# A minibinder for a Pseudoalteromonas Hpt domain-containing protein

The starting design is an 81-residue minibinder that lays its first two helices against a helical face of the target, an Hpt domain-containing protein from Pseudoalteromonas. All structures and outcomes here are computed, and none has been tested experimentally.

Target: MFIKAVVLKLQQDVGETLAKELMQVFIVETNKLVTQLIKAQQQNNIDDVILISHSLKSSARTYGAEILADLCEKIELEGKNNNDLTLLFSQLGDTCEQTLKSAIIFT

Starting binder: SRTTAELYRKPAEELKERVEETTKLDVLEFGHRFFEDFIDQLEDSLEEVDEDDEEEIEELEEMLEKAKSYARLALRKIEAN

A model of the two together, with the target as the first chain:
Amino acid sequence: MFIKAVVLKLQQDVGETLAKELMQVFIVETNKLVTQLIKAQQQNNIDDVILISHSLKSSARTYGAEILADLCEKIELEGKNNNDLTLLFSQLGDTCEQTLKSAIIFT
Amino acid sequence: SRTTAELYRKPAEELKERVEETTKLDVLEFGHRFFEDFIDQLEDSLEEVDEDDEEEIEELEEMLEKAKSYARLALRKIEAN
Repeated sequence: MFIKAVVLKLQQDVGETLAKELMQVFIVETNKLVTQLIKAQQQNNIDDVILISHSLKSSARTYGAEILADLCEKIELEGKNNNDLTLLFSQLGDTCEQTLKSAIIFT
Repeated sequence: SRTTAELYRKPAEELKERVEETTKLDVLEFGHRFFEDFIDQLEDSLEEVDEDDEEEIEELEEMLEKAKSYARLALRKIEAN
């Protein structure tokens, strides 16, 4: 679920040790934000859905997790349009799980 | 929260050293976003901390000043690039 070239570039730019530490931050933050995003949707708090999906999109793109980032972009856009989010949220759990399994490889 | 802010501390110090040494825009931009996230976590921790815990407040405020300094450094180098 990661673009290998982006992660390898991070390792080259900051060193393998720091890249692993940064990836650990990504893993923890992604778990937190996905949990908060699911909770916001369950509570019908659309303002928080928009805010959290925007934050998670930005973080995921920084680390090269493009599938997760694209899903969060869709959630943000459809949330702003007051559209049904059920299908997008049905994909979130598996997308997050696959992203984090891939991220662990680089730690 | 304090646990999340603590996760950022060591990588932030190491990343700040890399930001000082580099001219690579990708590294500077990554650093700036990371430091802004660190600032956000520290501000959340300050909202949650016991108002009577003066030592914890002082520690969080010192870290926040450092994180803001790191973010300003990254931004200045981005603008100079």

Binder helix 1 runs along target Val14, Leu18, Glu21, Val25 and Val28. Helix 2 sets Phe30 and Phe34 against a largely hydrophobic patch around target Leu22. Mutations are always in the binder, and each mutant is compared with the working design, the best so far.

## Phe34Val and Asp44Asn

Phe34 rests on target Leu22 and Val25, while Asp44 has no steady partner. Following these mutations, the binder is predicted to bind far more strongly, and this becomes the working design. Val34 only grazes the target, Asn44 hydrogen-bonds to target Lys32 and Gln36, and binder Tyr8 gains packing against target Glu29. Less bulk may let the helices settle, though the new hydrogen bonds could matter as much.

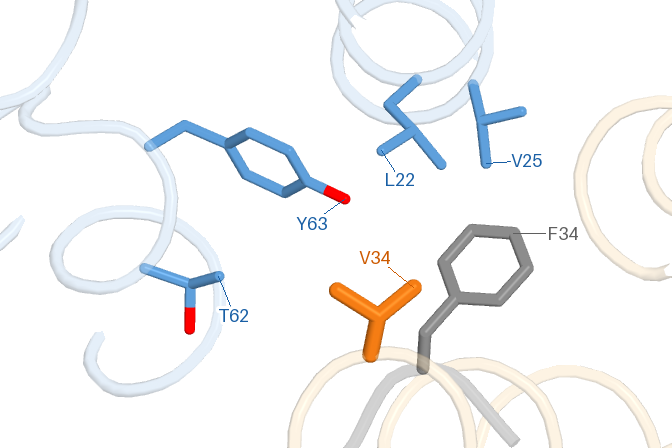
Phe34Val near target Leu22, Val25, Thr62 and Tyr63, with the old side chain gray, the new one orange and target residues blue. Here and below, any dashes link polar atoms that lie close in one sampled model; some don't hold up in repeat predictions, and the text doesn't count them.

## Pro11Met and Arg18Leu

Pro11 sits on target Val25, and Arg18 touches target Val14 and hydrogen-bonds to the Asp13 backbone. One would expect this mutant to bind much more weakly. Met11 reaches further across the target, but Leu18 cannot make the hydrogen bond, and binder Lys10 and Glu14 lose packing. The longer methionine may crowd helix 1.

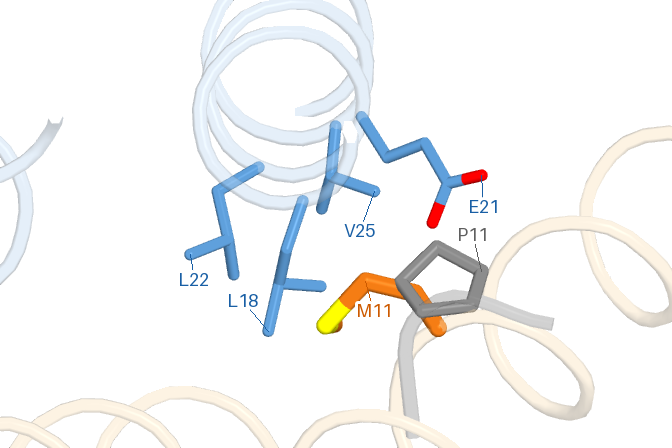
Pro11Met with target Leu18, Glu21, Leu22 and Val25.

## Leu7Ile, Asp37Tyr and Glu48Asn

Leu7 covers target Val25 and Val28, Asp37 skims target Ser58, Ser59 and Thr62, and Glu48 bonds to target Lys32 and Gln36. The mutant's predicted grip is far looser. Ile7 keeps only Val28, Tyr37 meets target Glu29 and Ser59, and Asn48 scarcely reaches Gln36. Losing the salt bridge to Lys32 is one plausible cost.

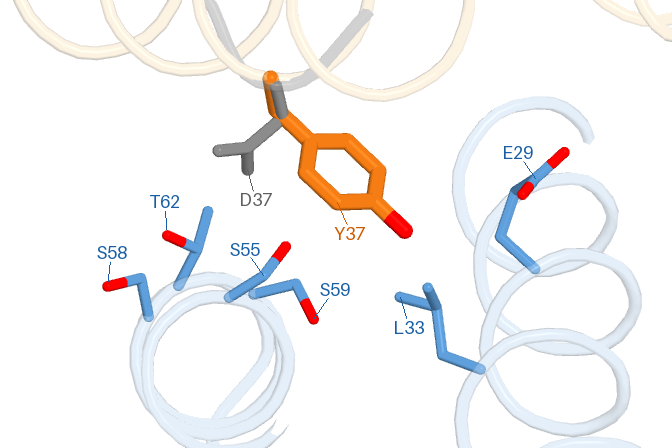
Asp37Tyr with target Glu29, Ser58, Ser59 and Thr62.

## Pro11Lys, Gln41Arg and Glu48Tyr

Pro11 touches target Val25, Gln41 lies on target Glu29 and Leu33, and Glu48 pairs with target Lys32. The computed effect on binding is strongly negative. Lys11 spreads onto target Glu21 and Leu22, Arg41 hydrogen-bonds to target Ser59 and the Glu29 backbone, and Tyr48 rests on target Gln36. These gains apparently cannot offset a charge beside hydrophobic residues and another lost salt bridge.

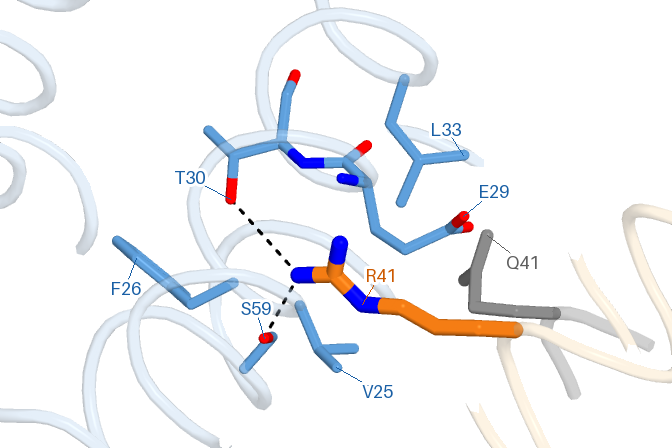
Gln41Arg with target Glu29, Leu33 and Ser59.

## Leu7Phe, Asp26Glu and Asn44His

Leu7 contacts target Val25 and Val28, Asp26 pairs with target Lys9, and Asn44 bonds to target Lys32 and Gln36. With these mutations, the binder is expected to bind about as tightly, so the working design stands. Phe7 and Glu26 keep the old partners, and His44 retains Gln36. The chemistry probably changes too little to matter.

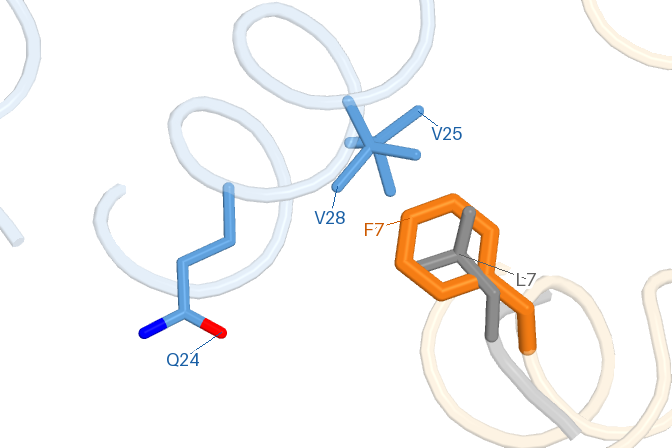
Leu7Phe with target Gln24, Val25 and Val28.

## Pro11Ser, Arg18Glu and Phe30His

Pro11 lies on target Val25, Arg18 on target Val14, and Phe30 among target Leu10, Val14, Leu22 and Thr62. Following these mutations, predicted binding is far weaker. The binder shifts, and none of the new residues holds a steady contact. Making all these positions polar or acidic together likely strips away too much packing.

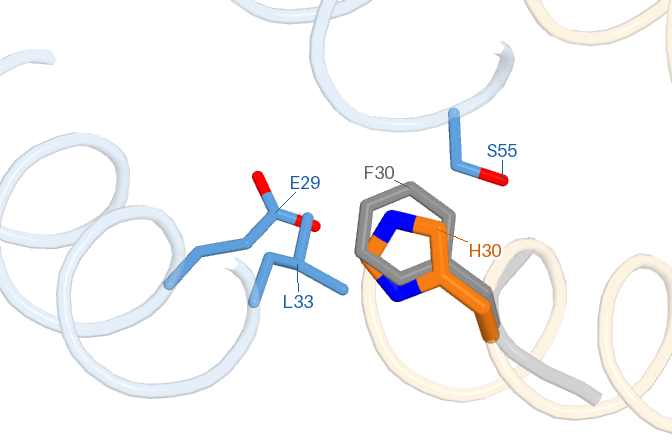
Phe30His with target Glu29, Leu33 and Ser55, the old binder laid onto the new pose.

## Leu7Phe, Glu14His and Arg18Val

Leu7 meets target Val25 and Val28, Glu14 touches target Leu18 near the like-charged Glu21, and Arg18 bonds to the target's Asp13 backbone. One would expect this mutant to bind about as tightly, and it is not kept. Phe7 preserves the packing, His14 hydrogen-bonds to Glu21, and Val18 touches only target Val14. Relieved repulsion may balance the lost backbone bond, which is evidently dispensable here.

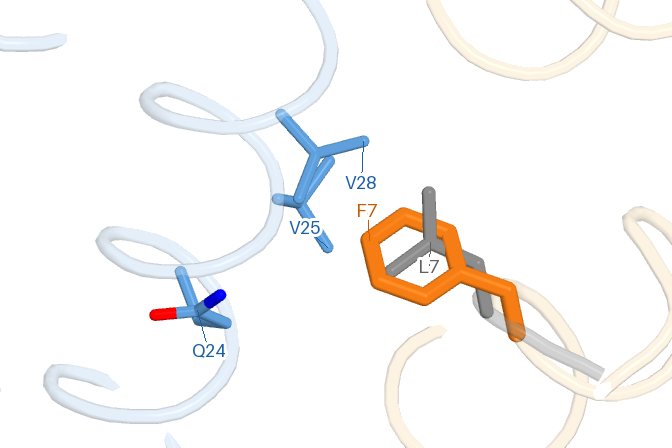
Leu7Phe beside target Gln24, Val25 and Val28.

## Asp26Asn and Phe38Tyr

Asp26 forms a salt bridge with target Lys9, and Phe38 leans on target Val25. The modelled grip is much looser. Asn26 trades the salt bridge for a hydrogen bond to target Asp13, while Tyr38 makes no lasting contact. The lost charge or a poorly accommodated hydroxyl could be responsible.

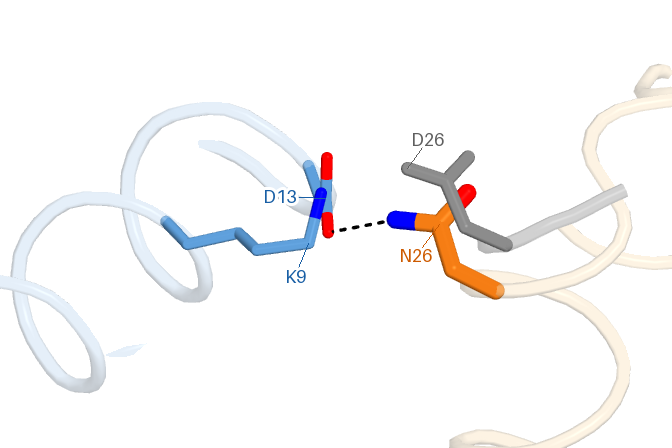
Asp26Asn with target Lys9 and Asp13.

## Leu7Glu and Leu15Tyr

Leu7 lies against target Val25 and Val28, and Leu15 against target Leu18. The predicted effect on binding is negative. Glu7 keeps only Val28. Tyr15 extends to target Val14 and Leu22, which binder Phe30 stops touching, so the rings may compete for space.

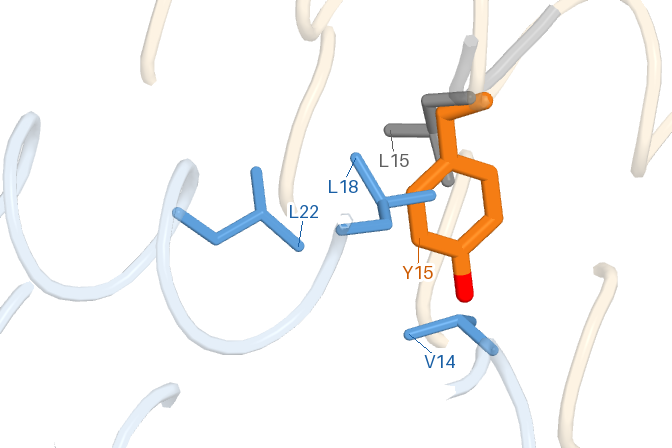
Leu15Tyr with target Val14, Leu18 and Leu22.

## Lys10Ser, Arg33His and Gln41Trp

Lys10 forms a salt bridge with target Glu21, Arg33 brushes target Thr62, and Gln41 rests on target Glu29 and Leu33. With these mutations, the binder is expected to bind far less tightly. No reliable pose emerges, so contacts cannot explain the result. Serine's lack of charge and tryptophan's bulk are both suspects.

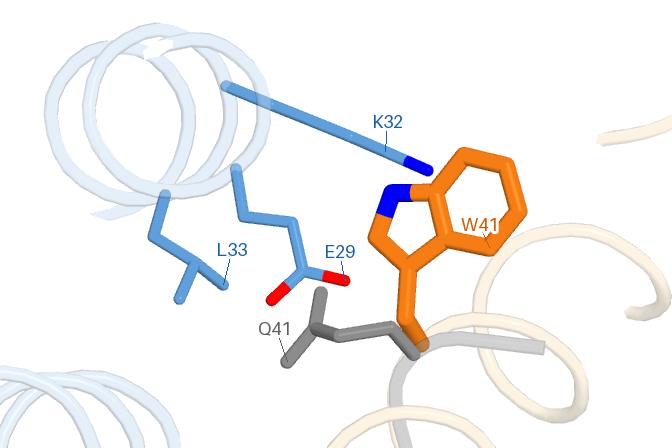
Gln41Trp with target Glu29, Lys32 and Leu33, the mutant laid onto the earlier design's pose.

## Lys10Tyr and Leu15Arg

Lys10 pairs with target Glu21, and Leu15 touches target Leu18. Following these mutations, the binder is predicted to bind much more weakly. Its position is again uncertain, but removing a charge partner while putting arginine on a hydrophobic surface may be the trouble.

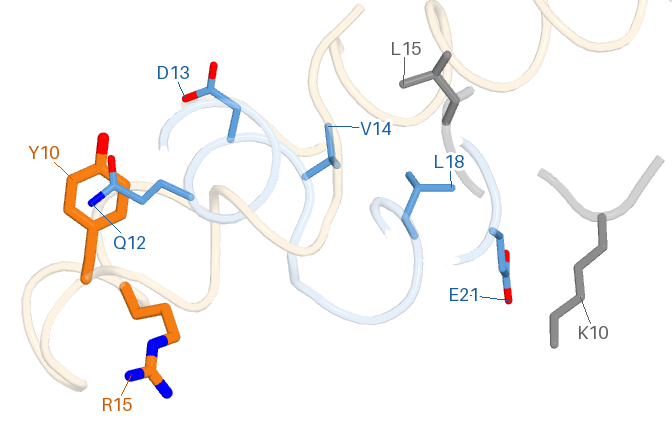
Lys10Tyr and Leu15Arg near target Val14, Leu18 and Glu21, the mutant laid onto the earlier design's pose.

## Tyr8Lys, Pro11Tyr and Gln41Phe

Tyr8 and Pro11 share target Val25, Tyr8 hydrogen-bonds to target Glu29, and Gln41 touches target Glu29 and Leu33. One would expect this mutant to bind far more weakly. It has no dependable placement to interpret, though the new rings may simply be too large.

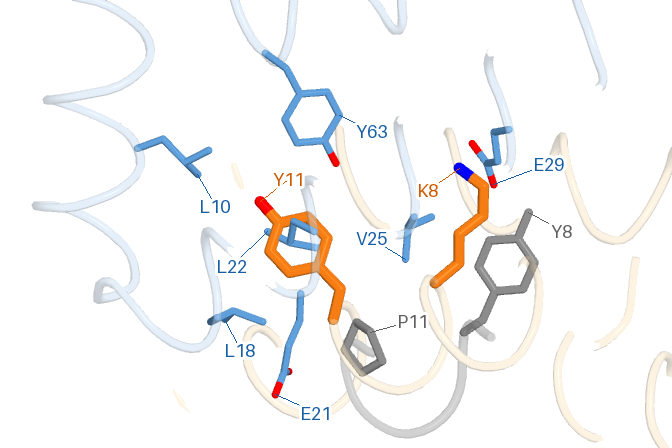
Pro11Tyr and Tyr8Lys near target Leu22, Val25 and Glu29, the mutant laid onto the earlier design's pose.

## Arg33Thr and Gln41Val

Arg33 grazes target Thr62, and Gln41 spans target Glu29 and Leu33. The predicted grip is far looser. Thr33 settles on Thr62, but Val41 hardly reaches Glu29, and binder Tyr8 loses its hydrogen bond there. Valine may be too short to replace glutamine.

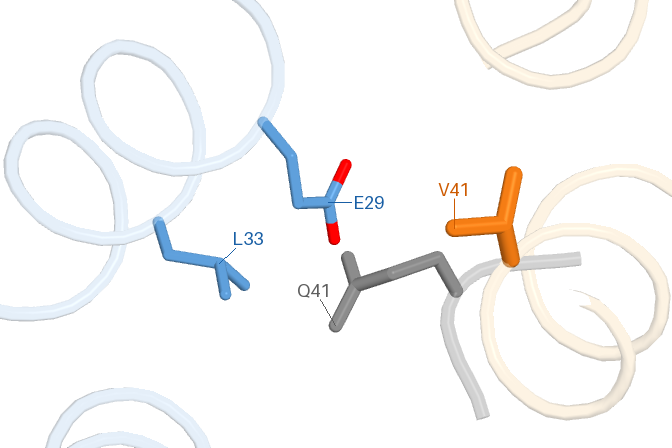
Gln41Val with target Glu29 and Leu33.

## Leu7Glu and Phe30Ser

Leu7 covers target Val25 and Val28, and Phe30 contacts target Leu10, Val14, Leu22 and Thr62. The computed effect on binding is roughly neutral, and the working design stays. Glu7 makes only glancing contact, and Ser30 hydrogen-bonds to target Asp13. Binder Leu15 and Val34 pick up Val14 and Leu22 respectively, perhaps compensating for the missing ring.

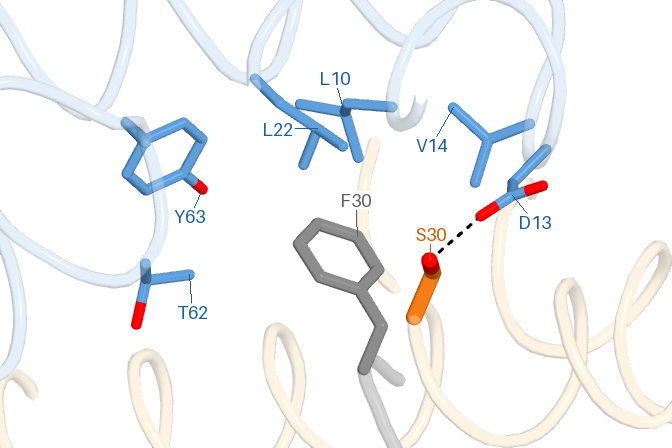
Phe30Ser with target Leu10, Asp13, Val14, Leu22 and Thr62.

## Arg33Ala, Asp37Asn and Glu54Val

Arg33 and Asp37 only brush the target around Thr62, and Glu54, on helix 3, has no steady target contact. With these mutations, the binder is expected to bind more tightly, and this becomes the working design. Ala33 nestles against Thr62, while Asn37 hydrogen-bonds to it and touches target Ser59. Binder Val34 gains target Tyr63, and binder Asp40 bonds to target Ser55. Val54 stays off the interface. Compact, neutral residues likely suit this hydroxyl-rich patch, though no mutation is tested alone.

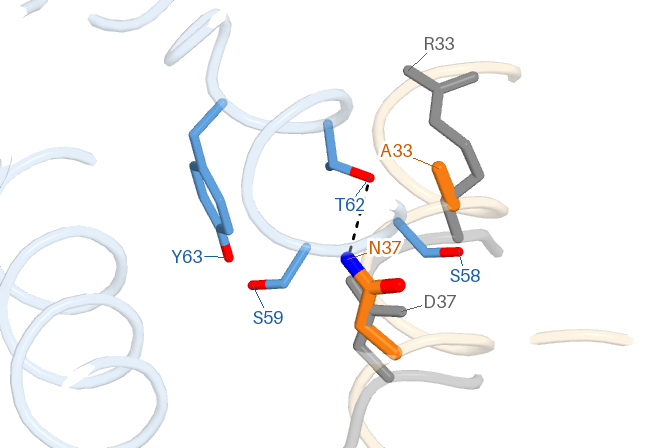
Asp37Asn and Arg33Ala with target Ser58, Ser59, Thr62 and Tyr63.

## Glu14Lys and Phe30Ser

Glu14 touches target Leu18 near Glu21, and Phe30 now also reaches target Tyr63. Following these mutations, predicted binding is weaker. Lys14 forms a salt bridge with Glu21, but binder Lys10 loses its own, and Ser30 again turns to target Asp13. Since an earlier mutant tolerates Ser30, the cost may lie in competing lysines or in the changed surroundings of position 30.

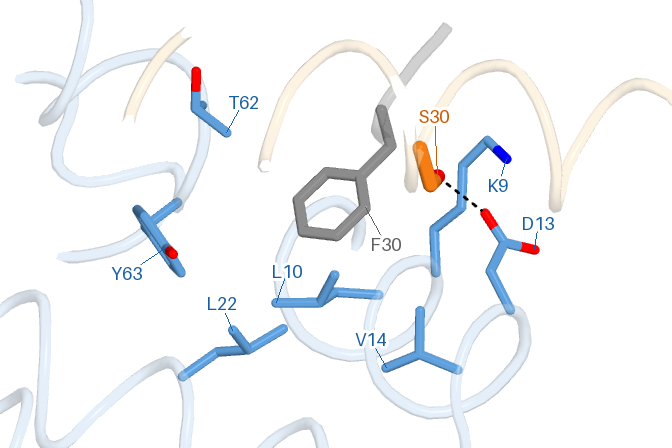
Phe30Ser with target Leu10, Asp13, Leu22, Thr62 and Tyr63.

## The final design and what the target favors

The best design carries Phe34Val, Asp44Asn, Arg33Ala, Asp37Asn and Glu54Val. It has a confidently modelled interface and is predicted to bind far better than the start.

Final binder: SRTTAELYRKPAEELKERVEETTKLDVLEFGHAVFENFIDQLENSLEEVDEDDVEEIEELEEMLEKAKSYARLALRKIEAN

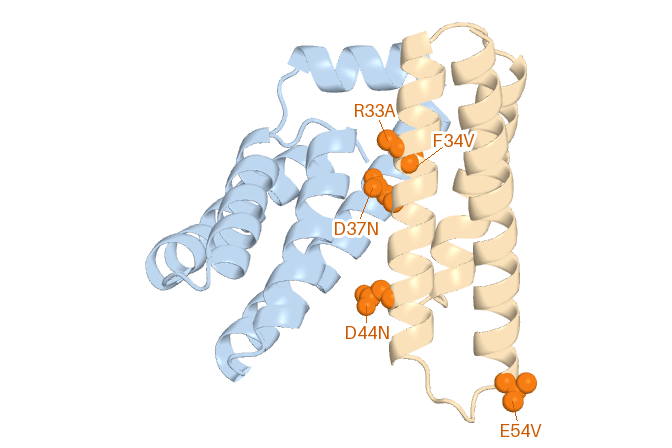
The final complex, with the target pale blue, the binder pale orange and side chains that differ from the start as orange spheres.

Most mutations come in groups, so advice on single positions is inferred. The predictions favor a snug hydrophobic center, with binder Tyr8, Pro11 and Phe38 on target Val25, and Leu15 on target Leu18. Phe30 fills the patch around target Leu22, although serine can be tolerated there. Positions 7 and 18 also accept some substitutions.

Along helix 2, the predictions favor small side chains at binder positions 33 and 34, near target Thr62 and Tyr63, and neutral amides at 37, 41 and 44. Around the rim, they favor complementary charges: binder Lys10 for target Glu21, binder Asp26 or Glu26 for target Lys9, and binder Glu48 for target Lys32.

They argue against removing those charges or replacing binder Pro11, Leu15 or Gln41, since every mutant that does so fares worse. Larger side chains often touch more of this target without improving predicted binding.